Side-chain changes in a minibinder against an FHA domain

The surface covered by the binder lay across several strands and loops, and a short helical segment, of an FHA domain protein from Aphanizomenonaceae. Much of it was nonpolar, made of valine, leucine, proline and alanine side chains, with acidic and basic residues alongside. The binder was a miniprotein of 83 residues. Every structure described here was predicted, and each outcome was deduced from those models without any measurement.

Target sequence: MQIKLISENKLTEEQEEQVFTLPIAIGRDITQFPAVINGETVTPVVLLDSHKQISRFHAQITLENNQLYVEDKSANGTEVNGEKLLKQRRTLNSGDRLAIGNHTITVILIGLTQVSHQKSVVGCVRLHKSCK

Starting binder sequence: NSEEEREELKDKLYNLILRVEKEYRGRSVGYAITEEEREEIRRRARKIFGEKALPILEEILEKWRQYIKRLAYYMGLSEEELQ

Predicted structure:
């Protein structure tokens, strides 16, 4: 299972987009990452940290029963859509935005987006005669 | 010198590794550090921080290699296949 991370480092203004196999571990010191999470081998995601705002092992992202989770492991926390998460885990949705130190990371789930639109309040479906 | 000074040097060496990896690979993450990359990291570390940095750098590089070795083991791959 894979996610796309669309990231920006606000100190360097560098942006990148890369696909990773779940689960992932995120932090500034790869040697502190677990090698396995929930029986699956970790993909390490190492972030540049110029101001000691990122913990050595800062966060992890897992897929469990078709649901994304982020778990904060850090000293300073991880923001999820502007709300601080500290030493806790919560659900993620595709498109959610994380802040880890000076990195802003948008998380996109790849290959599991089969959810049809649930509510089309835009109006008429072309196949319906009531559309006018 | 204090443990804090040693830890600060380790953090700087770690950032140097990440910088070299990004230059060589064009991205922020790689699994194994190649021998060519290690040689460049050593060269920069000596120039920027002096000879005293090299034993600490070698410790970091070895721990990094051991982590990659564990990943390779769980994946059923060689270390060389995790590049």
């Amino acid at each position: 299972m894979q996610i796309k991370l669309i990231s920006e480092n606000k100190l360097t203004e560098e942006q990148e987009e890369q696909v990773f196999t779940l689960p992932i571990a995120i932090g500034r010191d790869i040697t502190q990452f677990p090698a396995v999470i929930n029986g699956e081998t970790v993909t390490p995601v190492v972030l540049l940290d110029s101001h000691k705002q990122i913990s050595r092992f800062h966060a992890q992202i897992t897929l469990e029963n078709n649901q994304l989770y982020v778990e904060d492991k850090s000293a300073n926390g991880t923001e999820v859509n502007g709300e601080k998460l500290l030493k806790q885990r919560r659900t993620l949705n595709s498109g959610d935005r994380l802040a880890i130190g000076n990195h802003t990371i948008t998380v996109i789930l790849i290959g599991l987006t089969q959810v049809s639109h649930q509510k089309s309040v835009v109006g008429c479906v072309r196949l319906h005669k009531s559309c006018k | 010198n204090s443990e804090e000074e040693r830890e600060e040097l380790k953090d700087k060496l770690y950032n140097l590794i990440l910088r070299v990896e990004k230059e060589y690979r064009g991205r922020s993450v790689g699994y194994a550090i190649t021998e060519e990359e290690r040689e460049e990291i050593r060269r920069r570390a000596r120039k920027i921080f002096g000879e005293k940095a090299l034993p600490i750098l070698e410790e970091i590089l070895e721990k990094w290699r051991q982590y990659i070795k564990r990943l390779a083991y769980y994946m059923g791959l060689s270390e060389e296949e995790l590049q």

In the starting model, helix 1 of the binder lay against target Val46 and Leu48 and formed salt bridges with charged residues nearby. The loop after it reached target Glu16 and Gln18, while helix 3 covered a patch that included target Ile30, Ala35, Thr41 and Pro44. Each mutant was made from the best design so far, termed the incumbent, and its changes were carried forward only if it outranked that design.

The first change, L18Q, replaced a helix 1 leucine that rested on target Val46 and Leu48. The mutant ranked lower. Gln18 still touched these residues and formed hydrogen bonds to their backbone, but the bonds probably did not repay the cost of removing water from an amide among nonpolar side chains.

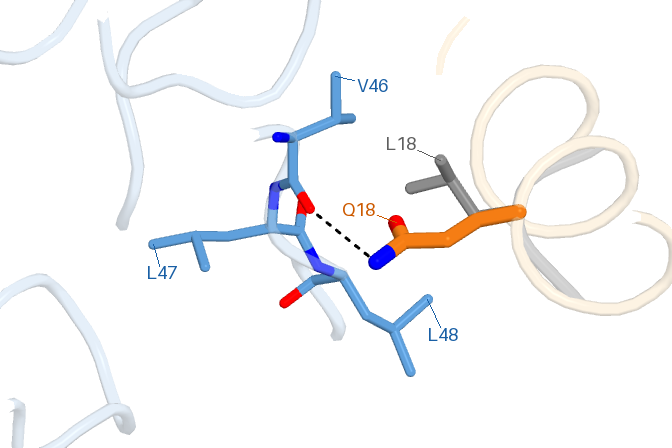
L18Q beside target Val46, Leu47 and Leu48, with the old side chain in gray, the new one in orange and target residues in blue. In every panel, a dashed line is a polar contact in that particular model; the discussion ignores those that don't recur across predictions.

In helix 3, I68V shortened an isoleucine that only grazed target Ile30. Predicted binding was essentially unchanged. Val68 had no lasting contact with the target, and binder Val29 lost its contact with target Val45, which suggested that neither interaction contributed much.

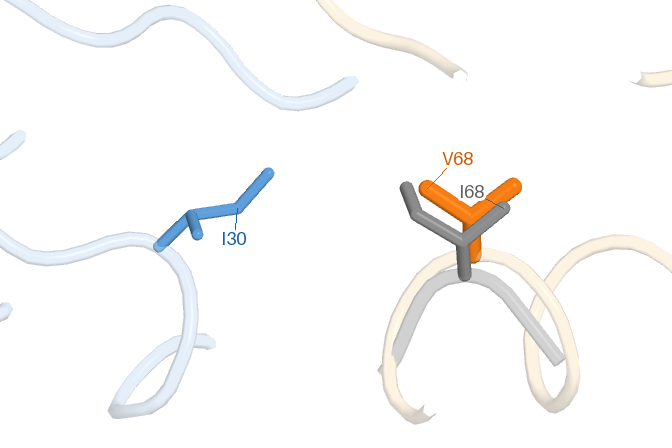
I68V shown with target Ile30.

Binder Leu71, also in helix 3, sat against target Ala35, Thr41 and Pro44, and L71W gave it a much larger side chain. Predicted affinity fell steeply. The mutant could not be placed on the target with confidence, so its contacts were unknown, but an indole ring was plausibly too bulky for the space the leucine had filled.

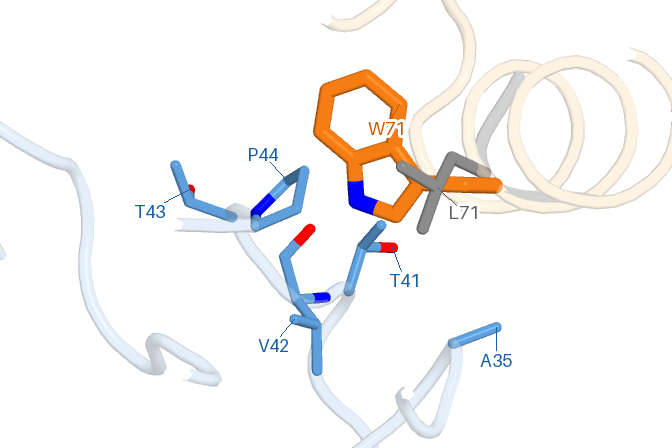
L71W laid onto the incumbent's pose, near target Ala35, Thr41 and Pro44.

Y31L exchanged a tyrosine in the binder's loop, which leaned on target Pro44, for leucine. This mutant came out about level with the incumbent. Leu31 made no steady contact, while binder Val29 gave up target Val45 and met Gln18. Either the ring's contact with the proline was worth little, or the rearrangement made up for it.

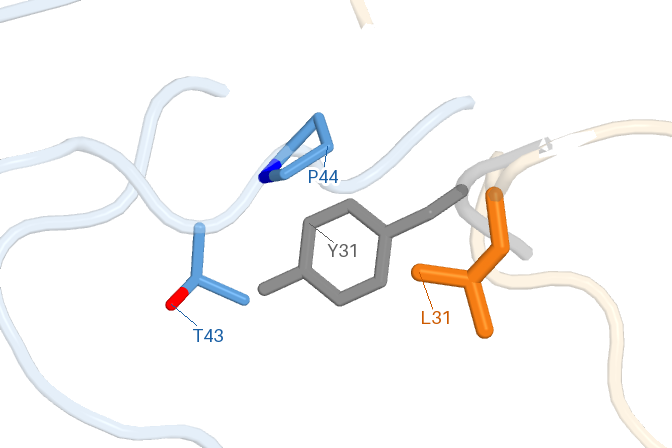
Y31L next to target Thr43 and Pro44.

With L18E, an acidic side chain took the place of the leucine lying on target Val46 and Leu48. The change was computed to be strongly unfavorable, and no reliable binding pose emerged. A carboxylate is harder to strip of water than an amide, which may explain why glutamate fared even worse than glutamine on this nonpolar patch.

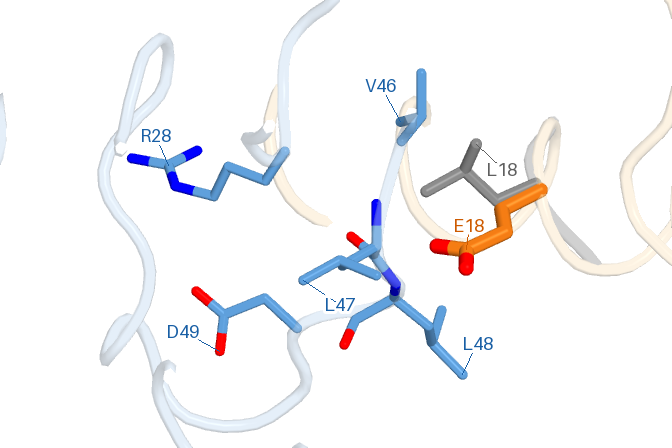
L18E superimposed on the incumbent's pose, with target Arg28, Val46, Leu48 and Asp49.

L71G removed the binder side chain that met target Ala35, Thr41 and Pro44. The mutant came out far behind in the prediction, with no dependable placement on the target. Glycine would leave a gap at the interface and tends to destabilize helices. Taken with the tryptophan result, this suggested that the site called for a side chain of intermediate size.

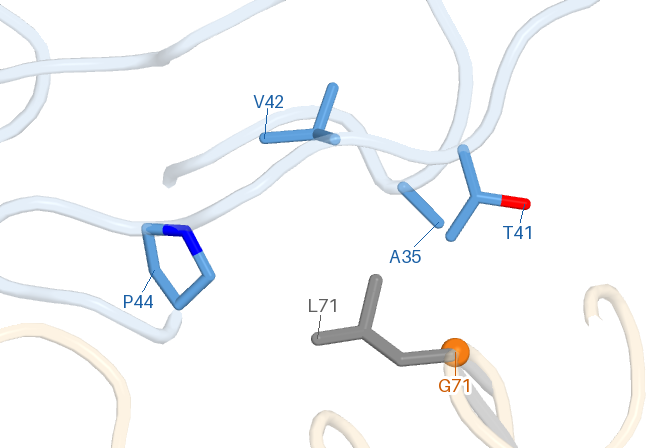
L71G laid onto the incumbent's pose, facing target Ala35, Thr41, Val42 and Pro44.

The neighboring binder residue, Arg70, lay against target Ala35, and R70Q took away its positive charge. The ranking hardly moved. Gln70 kept the contact with the alanine, which presumably needed only the methylene groups that arginine and glutamine have in common.

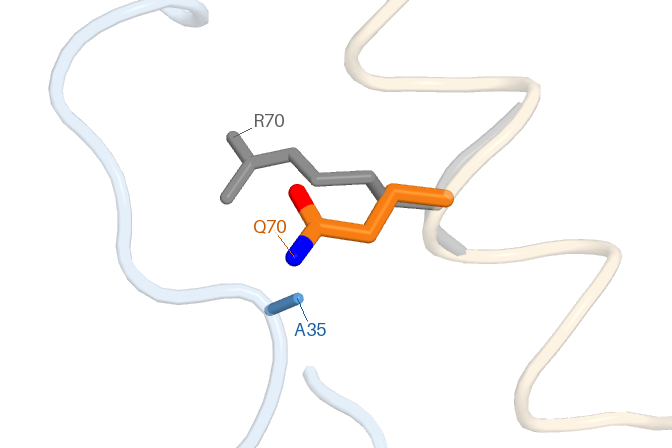
R70Q alongside target Ala35.

E8S put serine in place of a helix 1 glutamate that had no persistent contact with the target. The change was computed to be neutral. Ser8 likewise stayed clear of the target, as expected of a position outside the interface.

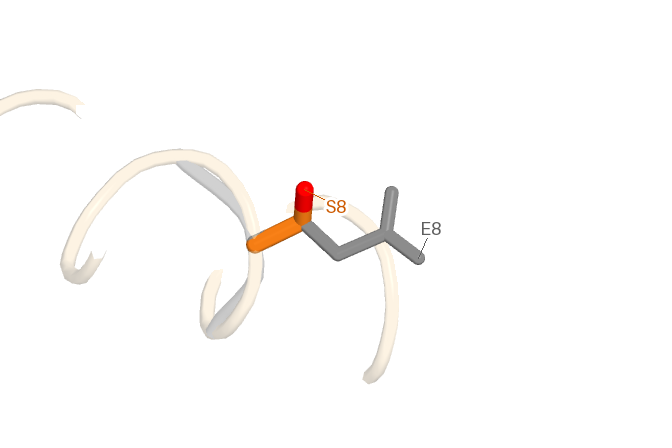
E8S, with no target residue near enough to be drawn.

The double mutant D11E/R70M lengthened the helix 1 aspartate that formed salt bridges with target Arg28 and Lys52, and replaced the arginine beside target Ala35. It was predicted to diminish binding. Met70 still touched Ala35, whereas Glu11 lay against Lys52 without the salt bridges. The extra methylene may have misplaced the carboxylate, although neither change was tested alone.

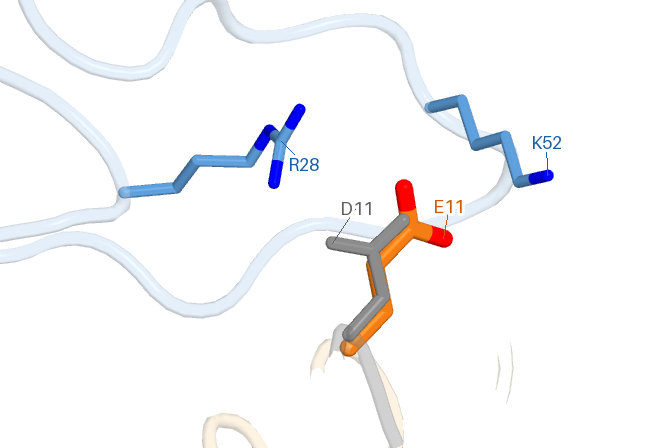
D11E with target Arg28 and Lys52.

K63H/Y74M altered helix 3 at Lys63, which touched target Thr31, and at Tyr74, which covered target Ala35, Val36 and Thr41. The pair ranked far lower and yielded no trustworthy pose. A flexible methionine may have been a poor substitute for the broad tyrosine ring, but the histidine could also have been responsible.

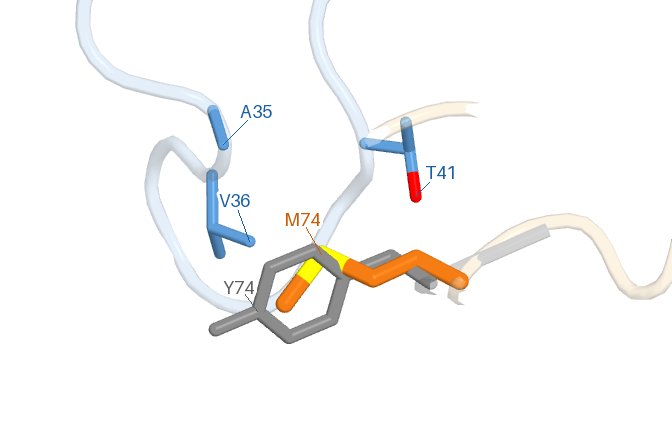
Y74M near target Ala35, Val36 and Thr41.

L18Y introduced an aromatic ring where the binder's leucine met target Val46 and Leu48. Predicted affinity held roughly steady. Tyr18 kept Leu48, lost Val46 and made a hydrogen bond to target Glu16, while binder Val29 and Tyr31 parted from target Val45 and Pro44, respectively. Unlike glutamine or glutamate, tyrosine offered a large nonpolar face, which together with the new bond may have offset the losses.

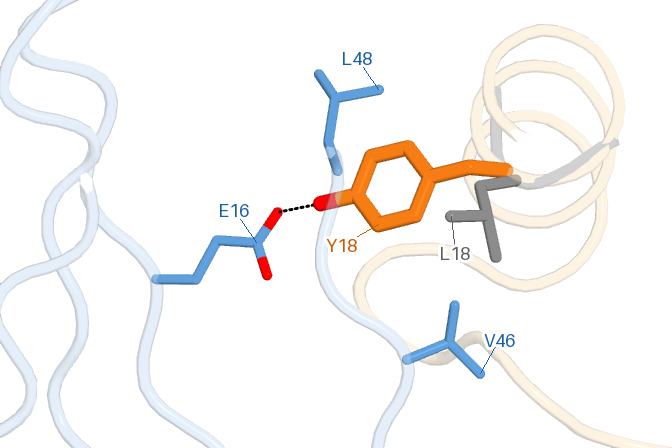
L18Y among target Glu16, Val46 and Leu48.

Binder Met75 in helix 3 rested on target Thr41, and M75I substituted a branched side chain. The mutant came out behind in the prediction. Ile75 still touched the threonine, so the contacts did not explain the result; isoleucine's lower flexibility or weaker preference for helices may have played a part.

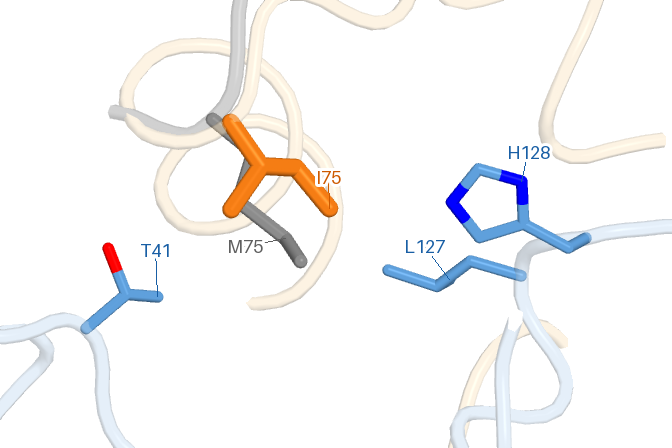
M75I shown with target Thr41, Leu127 and His128.

L18I/V29G combined an isomer of the leucine on target Val46 and Leu48 with removal of the loop side chain that touched target Phe20 and Val45. This mutant ranked higher and replaced the starting design as the incumbent. Ile18 kept the leucine's partners, and Gly29 had no steady contact. Elsewhere, binder Arg19 now met target Leu48, and binder Tyr31 met target His128. Isoleucine may have fitted the patch more closely, or glycine may have let the loop relax, but their contributions could not be separated.

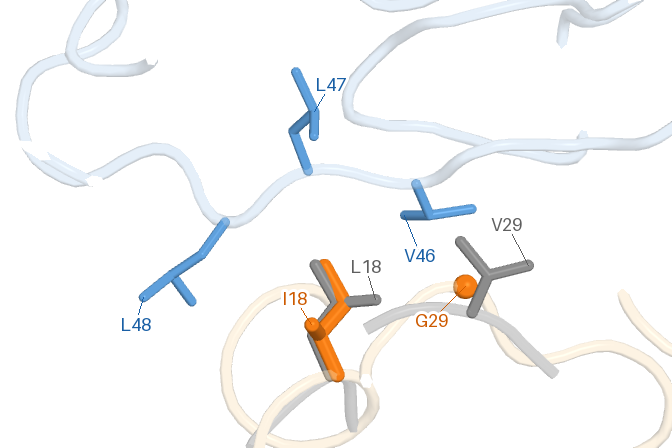
The L18I/V29G mutant in close-up, with target Val46, Leu47 and Leu48.

On that background, Y14L replaced a helix 1 tyrosine that lay against target Asp29 and formed a hydrogen bond with it. The change was predicted to boost binding and was carried forward. Leu14 stayed against Asp29 without the hydrogen bond, and binder Tyr31 lost its contact with target His128. The contacts alone did not account for the gain. Possibly the bond had been worth little in competition with water, while leucine better supported the helix.

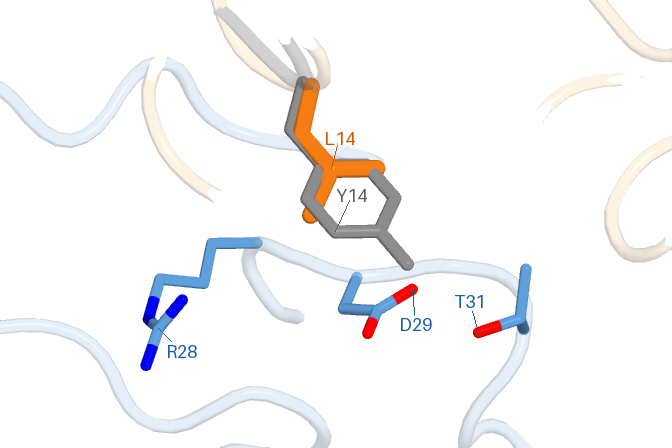
Y14L beside target Arg28, Asp29 and Thr31.

R19K swapped one basic residue for another at a helix 1 position that by then only brushed target Leu48. The prediction did not distinguish the mutant from the incumbent, and arginine was retained. Lys19 made no stable contact, and binder Arg27 came away from target Gln18, apparently at little cost.

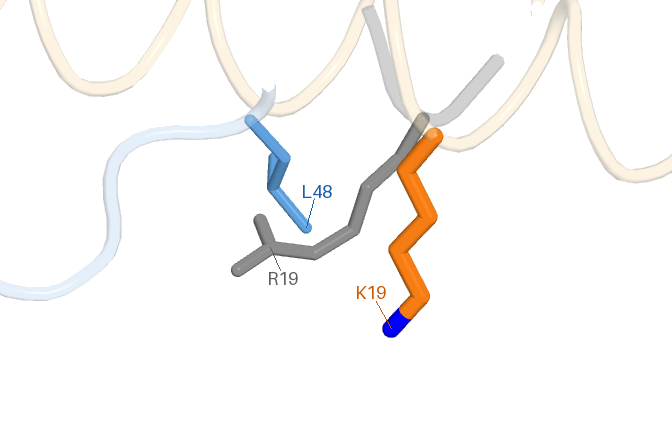
R19K next to target Leu48.

E21R reversed the charge of a helix 1 glutamate that had no regular partner on the target. Predicted affinity rose, and the mutant became the incumbent. Arg21 made only glancing contact with target Val46, which seemed too little to explain the gain. A longer-range electrostatic effect was plausible, since this part of the helix lay near target Glu14 and Glu16.

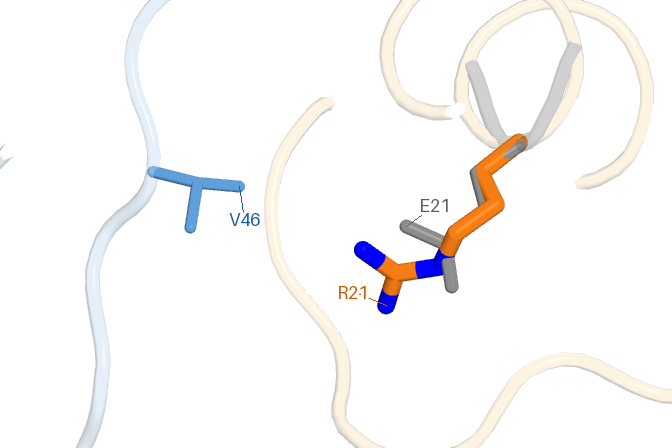
E21R shown with target Val46.

D11A/L71I removed the binder carboxylate paired with target Arg28 and Lys52, and reshaped the leucine on target Ala35, Thr41 and Pro44. The mutant ranked about the same and was not kept. Ala11 scarcely reached Arg28, and Ile71 met Ala35, Thr41 and Val42. Isoleucine preserved the size and nonpolar character that position 71 seemed to need. The salt bridges appeared dispensable in this setting, although a gain from one change could have masked a loss from the other.

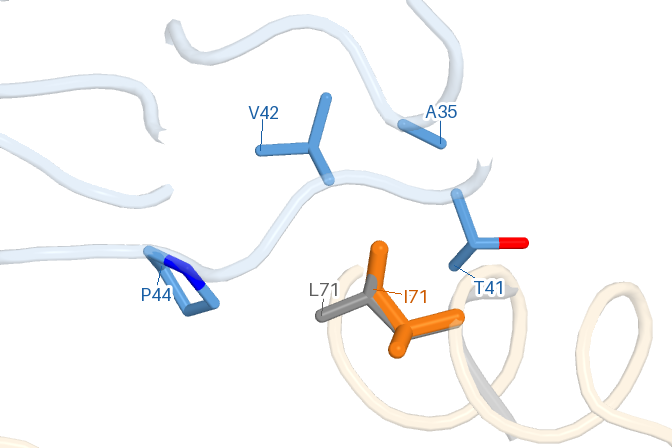
L71I against target Ala35, Thr41, Val42 and Pro44.

Early in helix 1, binder Glu7 formed a salt bridge with target Arg56, and E7I made this position nonpolar. There was no appreciable effect on computed binding, so glutamate stayed. Ile7 had no steady contact with the target. The ion pair may have been largely exposed to water, where such interactions often add little.

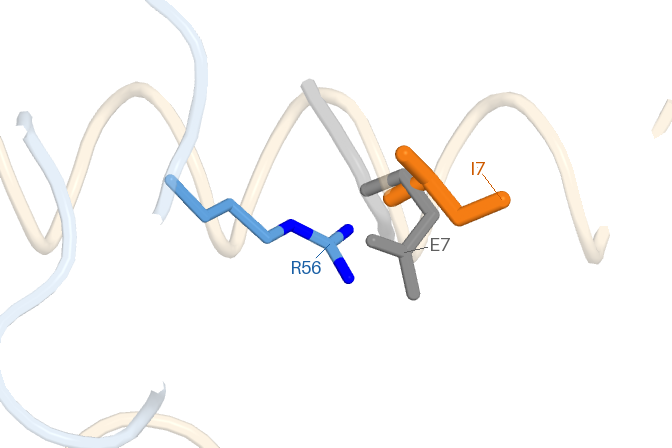
E7I alongside target Arg56.

D11I/R21A replaced the aspartate bridging to target Arg28 and Lys52, along with the arginine that skimmed target Val46. The combination was computed to be unfavorable and was discarded. Ile11 lay against target Arg28, Asp49 and Lys52, and Ala21 made no lasting contact. The binder also shifted on the target, and its Ser28 lost a backbone hydrogen bond to target Glu16. Losing the previously favorable arginine could have contributed, as could placing a hydrophobic group among charged residues.

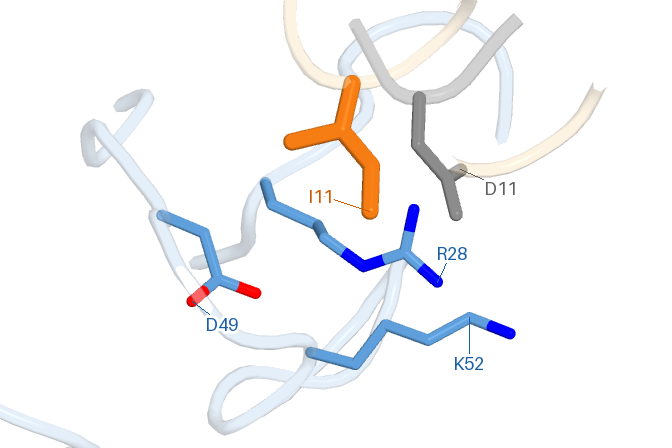
D11I among target Arg28, Asp49 and Lys52.

The best design overall was therefore Y14L/L18I/E21R/V29G. It ranked far higher than the starting binder, and its interface was predicted with confidence.

Final binder sequence: NSEEEREELKDKLLNLIIRVRKEYRGRSGGYAITEEEREEIRRRARKIFGEKALPILEEILEKWRQYIKRLAYYMGLSEEELQ

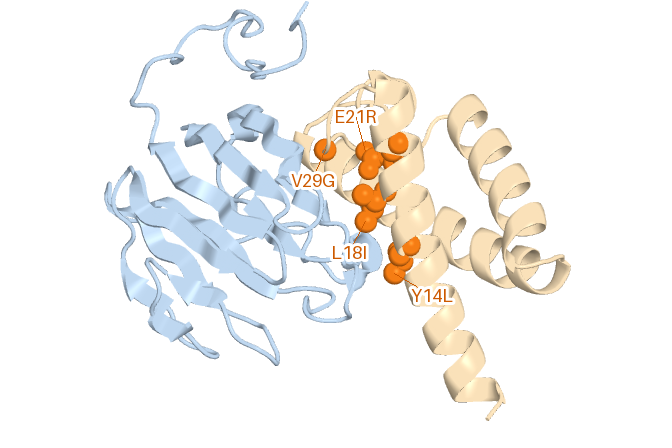
The whole final complex, with the target in pale blue, the binder in pale orange and the side chains that differ from the start as orange spheres.

Taken together, the predictions favored a binder that covered the target's nonpolar patches with side chains of matching size. On helix 3, binder position 71 was best served by a medium aliphatic residue against target Ala35 and Thr41: leucine, or isoleucine in the one pairing tested. Methionine was preferred to isoleucine at 75, and Lys63 and Tyr74 were best left in place, though they were only changed together. Binder Trp64 on target Ile30, and Tyr67 across target Ile30, Phe33, Pro34, Ala35 and Pro44, were part of the same modelled face but were never varied. The same was true of binder Asn15, Lys22 and Ser28, which supplied polar contacts elsewhere in the interface.

On helix 1, the predictions favored a hydrophobic residue at position 18 over target Val46 and Leu48, with isoleucine doing best when accompanied by glycine at loop position 29. They also favored leucine at 14 and arginine at 21. Aspartate remained a reasonable choice at 11, although its salt bridges, like that of Glu7, did not appear essential, and binder positions 8, 19, 31, 68 and 70 each tolerated a substitution. The clearest things to avoid were glutamine and especially glutamate at position 18, and either a very bulky side chain or none at all at position 71.